# Fitting a minibinder to a mixed polar and hydrophobic surface of CheW

The problem at this site on the Vibrio chemotaxis protein CheW is that leucines and isoleucines lie among arginines, glutamates and exposed backbone. A binder has to cover the greasy side chains without stranding the polar groups beside them. Every judgment of binding here comes from computed structures and their computed ranking, with no experiment behind it.

Target sequence: MRELTDTQQISHNSSDDTQSTTYREFLGFLIGEELYGINICDIEEIRVWQTPTLIPNSADFVMGVINLRGMIVPIFDLRIRFHRIRPDYQPTTVIIVLKGTNSQGDTKHVGVVVDGVADVITCMAHEITPLQRVTSLSRFIEGITRQKNGLATILSTRPLMDLTEESEEGFCDQ

Starting binder, 82 residues: MSEEELEELFERALEVAREMKREKERSRKFRFRGYEYVLEYLRILGFVAVEPIRLPDGSPPEKWEVIEFSEEEWERLLRILQ

In silico complex, binder last:
Amino acid sequence: MRELTDTQQISHNSSDDTQSTTYREFLGFLIGEELYGINICDIEEIRVWQTPTLIPNSADFVMGVINLRGMIVPIFDLRIRFHRIRPDYQPTTVIIVLKGTNSQGDTKHVGVVVDGVADVITCMAHEITPLQRVTSLSRFIEGITRQKNGLATILSTRPLMDLTEESEEGFCDQ
Amino acid sequence: MSEEELEELFERALEVAREMKREKERSRKFRFRGYEYVLEYLRILGFVAVEPIRLPDGSPPEKWEVIEFSEEEWERLLRILQ
């Protein structure tokens, strides 16, 4: 009676065998002791934490801006944005500079502050399971996947690109 | 898995969650009906997962999956761990 599953696998045999084996790679990083990942292709660079230039009257997760080779890049602290905790800054604290497209189709660069970089996360696409429950963080999360030392939470880049607009909406009345 | 077995697994998971809270653990393996499971608490994400990691014959599951509890059951587990 389990042969129906095998039959479906056989039907994929000829030309699309690799569909269920599509390979995904993410840069691993830590918030607290929890492992997160973001598509490695979206990473422009990783920098050791440096205090950004502050923006007056910004949301608490907005750390300011940095000048990256002539480009002004806004810096957001994911530890604050996700958990509303007061983080400290350690030698392992990094800014991950991302390049991506926001919801309006504009190319953006944003920096996100995390507690540290971890190993590359690899998995098959079907091994990324969407969250079962909608939470306040669900829009940032593509899903979770099993890794050797526990679960990794895979983030979507586009909502991170939209943080600039989110912070401006709360800020624009200045 | 039958509906009755799923309910029994959930009650077992509640016991495991209470032990994890007392011991300040984020992950704990446990056995249920010959399977080995792991309960994992992602505190920062605000999420809890129960997943089988070994079949009764000792082999790993063919596909990784998270056990689907009801939203109410999920919230009960999380409340214990928070």

Each mutant is built on, and compared with, the reference, meaning the best design up to that point.

## The third strand and the loop before it

The first swap is F47->Y, on the binder's third strand, where phenylalanine rests against target L131 and I144. The calculation strongly favors it, and it becomes the reference. Y47 keeps L131, trades I144 for R133 and hydrogen bonds to the target backbone at Q132. Tyrosine probably suits this spot because its ring covers hydrophobic surface while its hydroxyl can reach a polar partner.

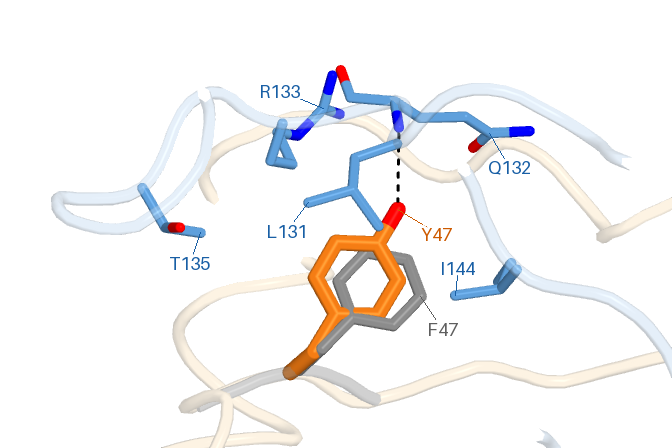
F47->Y beside target L131, Q132, R133 and I144, with the old side chain gray, the new one orange and target residues blue. Each close-up shows one of several predicted models, with close polar atoms joined by dashes; the text goes by what most predictions agree on, which may be fewer bonds.

R43->P changes a loop residue that hydrogen bonds to target H83 and, through its backbone, to target E34. This mutant is favored and takes over as the reference. Proline only grazes those two residues, so the local contacts do not explain the gain. It may help by stiffening the loop.

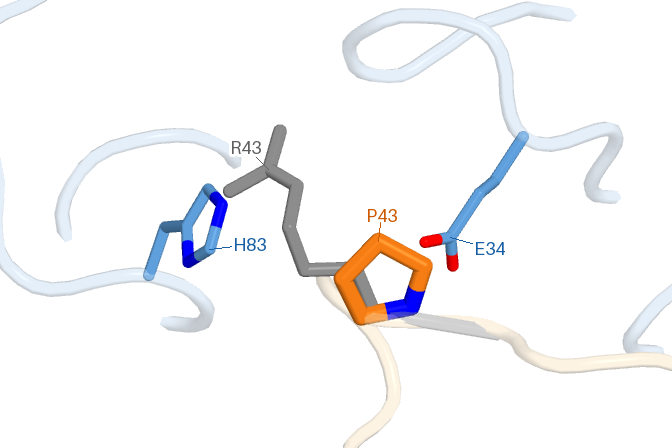
R43->P near target E34 and H83.

## The second strand and the C-terminal segment

The next mutant combines E40->N, I67->Y, E71->W and W74->E. In the reference, binder E40 forms a salt bridge with target R146 and touches L151, I67 brushes target Q132, and E71 and W74 lean on target R133 from the second helix. The combination is strongly disfavored. E74 makes a salt bridge with R133, but N40 loses the one with R146, and binder Y47 loses its hydrogen bond to Q132. Those losses may outweigh the new charge pair, though no single swap can be blamed.

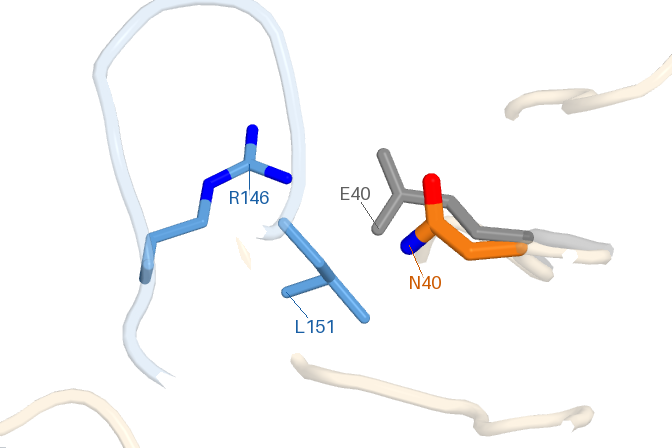
E40->N by target R146 and L151, with the old binder laid onto the new pose.

V66->L lengthens a loop residue that just reaches target I144. The calculation is essentially indifferent, so the reference stays. Leucine sits more fully against I144 while binder E71 slips off target R133, and the two effects may cancel.

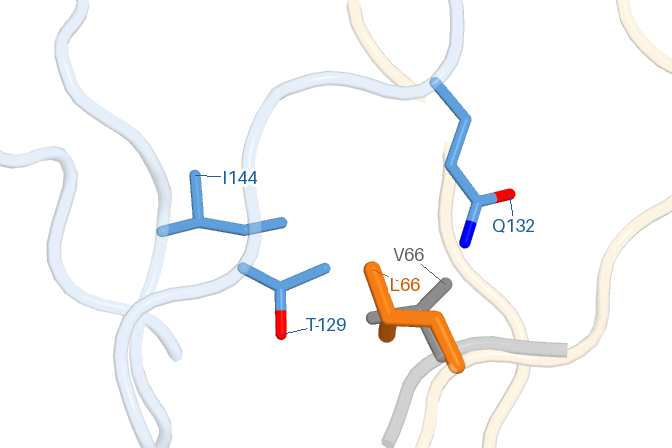
V66->L among target T129, Q132 and I144.

## Facing target E34, H83 and L131

P43->K, Y47->E, I67->V and E75->I come together. Binder P43 and I67 make only glancing contacts, E75 has no lasting one, and Y47 engages target L131 and the Q132 backbone. The calculation heavily disfavors this set. K43 restores a backbone hydrogen bond to target E34, while E47 still touches L131 but loses the Q132 bond. Removing the tyrosine is a plausible cause, although proline goes at the same time.

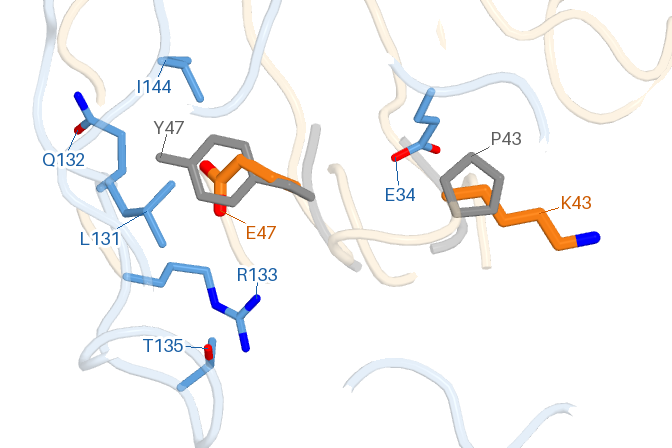
Y47->E and P43->K with target E34, L131, Q132 and R133.

I44->T alters a loop residue that nestles against target I31, E34 and H83 and makes a backbone hydrogen bond to E34. It is disfavored. Threonine keeps that bond and adds hydrogen bonds to E34 and H83, but no longer covers I31. The extra polar contacts apparently do not repay the lost hydrophobic burial.

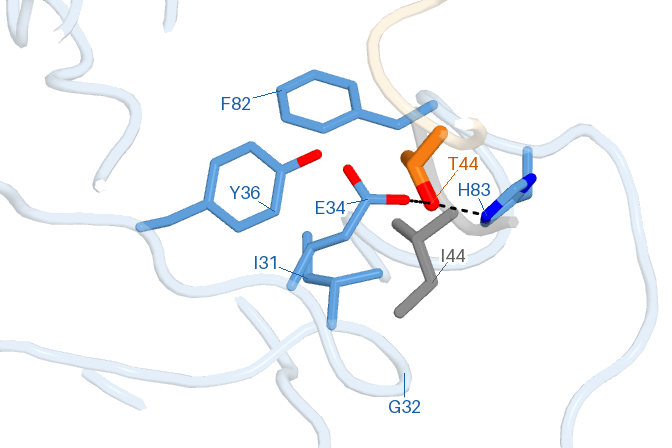
I44->T beside target I31, E34 and H83.

Another mutant carries I44->L, Y47->L, E51->Y and W64->Q. Besides the contacts of I44 and Y47, this puts in play binder E51, salt-bridged to target R146, and W64, which spreads over target T129, I144, T145, R146 and L151. The result is strongly disfavored, and the model cannot place the binder reliably. With so much of the interface changed, the cause cannot be narrowed down.

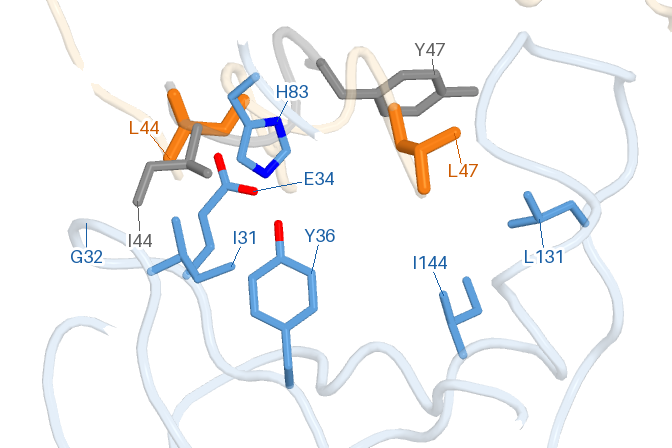
I44->L and Y47->L, with target I31, E34, H83, L131 and I144.

Y47->N replaces only the ring lying against target L131 and bonded to the Q132 backbone. The calculation disfavors it by a wide margin. Asparagine still touches L131 but misses Q132, and binder L45 loses its backbone hydrogen bond to target E34. A short polar side chain seems unable to supply the tyrosine's reach or surface.

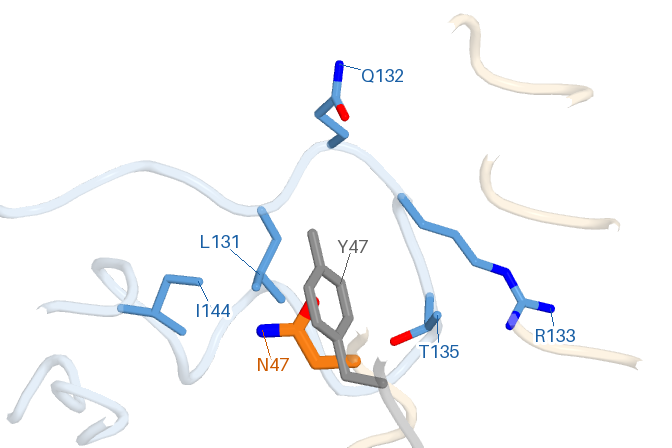
Y47->N near target L131, Q132 and R133.

## Along the binder's sheet

R26->M, E40->D, L42->I and E75->L are tried as a group. Binder R26 skims target E33, E40 pairs with target R146, L42 lies against target E34 and L151, and E75 has no persistent partner. This mutant is strongly disfavored, with no trustworthy bound arrangement. A shorter acid at 40 or different branching at 42 could spoil the fit, but neither is tested alone.

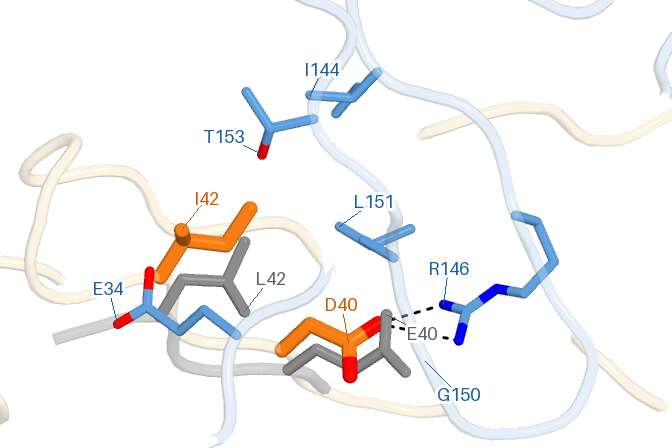
L42->I and E40->D near target E34, R146 and L151.

Y47->K puts a long, flexible cation in place of the ring at target L131 and Q132. It is sharply disfavored, and the binder's position becomes uncertain. Presumably lysine is a poor substitute for a flat ring, and its charge may be unwelcome near target R133.

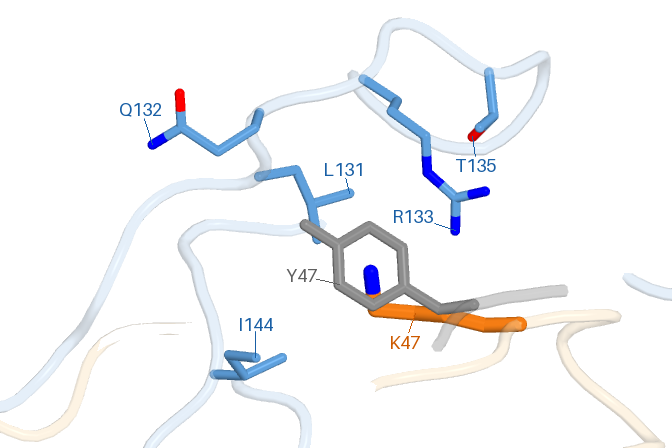
Y47->K near target L131, Q132 and R133.

Next come V38->E, E40->H, I53->L and V66->L. Binder V38 is at the fringe of target R146, E40 holds the salt bridge to it, I53 makes no consistent contact, and V66 grazes target I144. The calculation strongly favors this mutant, which becomes the reference with all its swaps.

E38 takes over the salt bridge, H40 rests on target L151, L53 brushes R146, and L66 makes a backbone hydrogen bond to target Q132. Binder Y47 also gains target I144 and a hydrogen bond to the R133 backbone, while binder L42 and W64 let go of L151. Moving the acid may let the binder settle more snugly. Credit belongs to the set, however, since V66->L alone made no real difference and the others are not isolated.

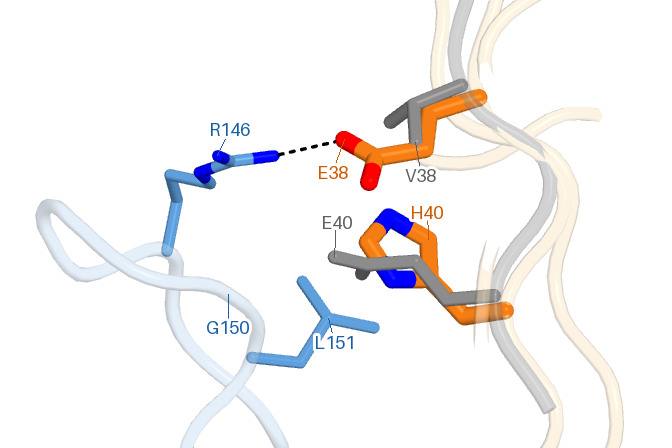
E40->H and V38->E beside target R146 and L151.

## Around target Q132, R133 and R146

L66->A trims the residue whose backbone now bonds to target Q132. The calculation disfavors the smaller side chain. The hydrogen bond survives, but binder W64 loses target E127, I144 and T145 and returns to L151. Leucine may help position that tryptophan, although valine served about as well in the earlier background.

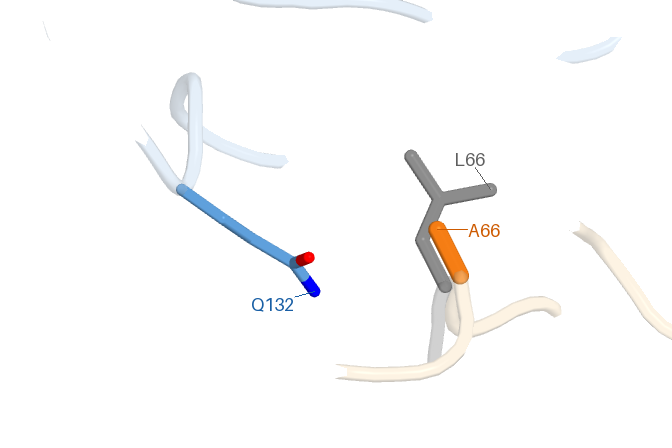
L66->A next to target Q132.

E71->Q removes the charge from a helix residue lying against target R133. The mutant is neither favored nor disfavored, and E71 stays. Glutamine makes the same contact, suggesting that the charge contributes little here.

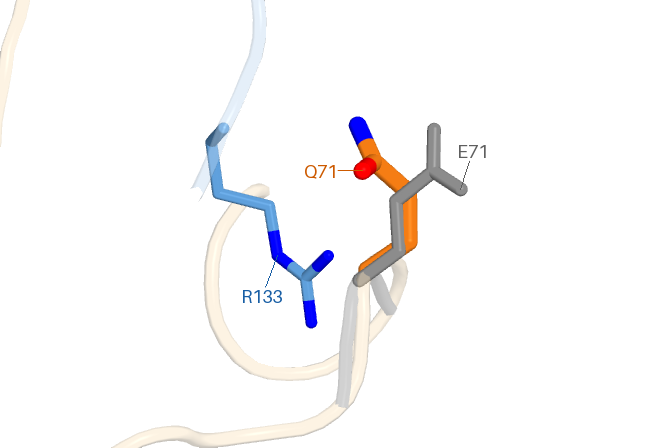
E71->Q next to target R133.

E51->W replaces a third-strand glutamate that lies along target R146 and forms a salt bridge with it. This swap is heavily disfavored by the calculation. Tryptophan touches target I144, R146 and L151, but the salt bridge is gone, binder Y47 and W64 both lose I144, and W64 also loses target T129. The bulky ring probably displaces useful neighbors as well as removing a charge pair.

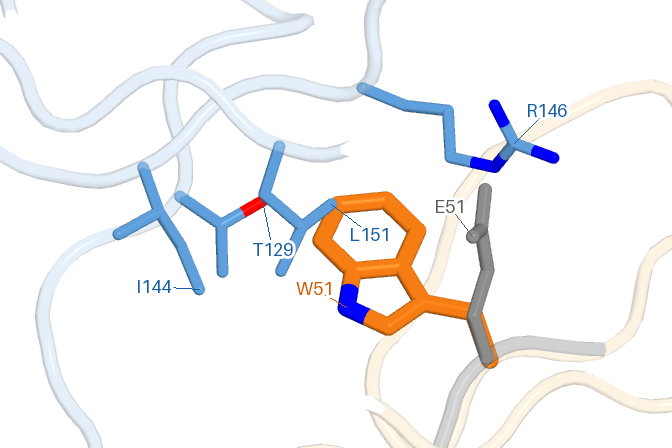
E51->W among target T129, I144, R146 and L151.

I44->L, Y47->Q, E51->W and W74->R together change the binder residues that meet target I31, the stretch from L131 to T135, R146 and R133, respectively. The calculation strongly disfavors them and finds no dependable docking geometry. E51->W is already costly alone, so this says little about the other swaps.

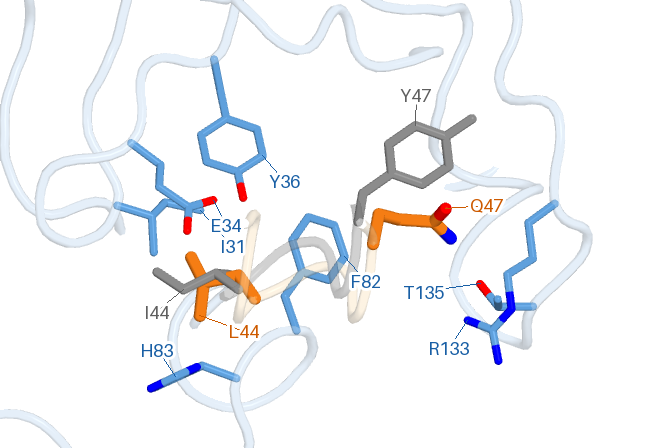
I44->L and Y47->Q with target I31, E34, H83, R133 and T135.

## The assembled interface

The best design overall carries F47->Y, R43->P, V38->E, E40->H, I53->L and V66->L. It is strongly favored over the start, and its interface is predicted with confidence.

Final binder: MSEEELEELFERALEVAREMKREKERSRKFRFRGYEYELHYLPILGYVAVEPLRLPDGSPPEKWELIEFSEEEWERLLRILQ

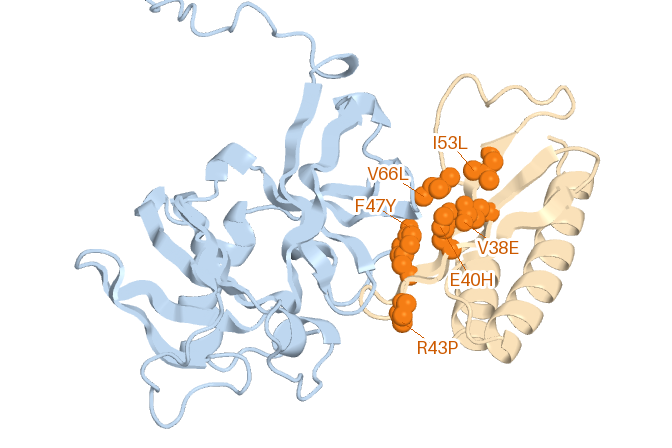
The final complex, with the target pale blue, the binder pale orange and side chains that differ from the start as orange spheres.

The predictions favor tyrosine at binder position 47, covering target L131 and I144 while hydrogen bonding to the backbone at Q132 and R133. They favor isoleucine over threonine at 44, against target I31, and proline over arginine at 43. Binder I44 and L45 both make backbone hydrogen bonds to target E34, and L45 also covers target L137, I141 and T153.

Target R146 appears to want acidic partners, here binder E51 and E38, the latter supported only as part of a set that includes H40. Binder W64 lies across target I144 and its neighbors, apparently helped by a side chain larger than alanine at 66. Position 71 accepts either glutamate or glutamine. The predictions argue against asparagine or lysine at 47, tryptophan at 51, and giving up hydrophobic cover at 44 for extra hydrogen bonds.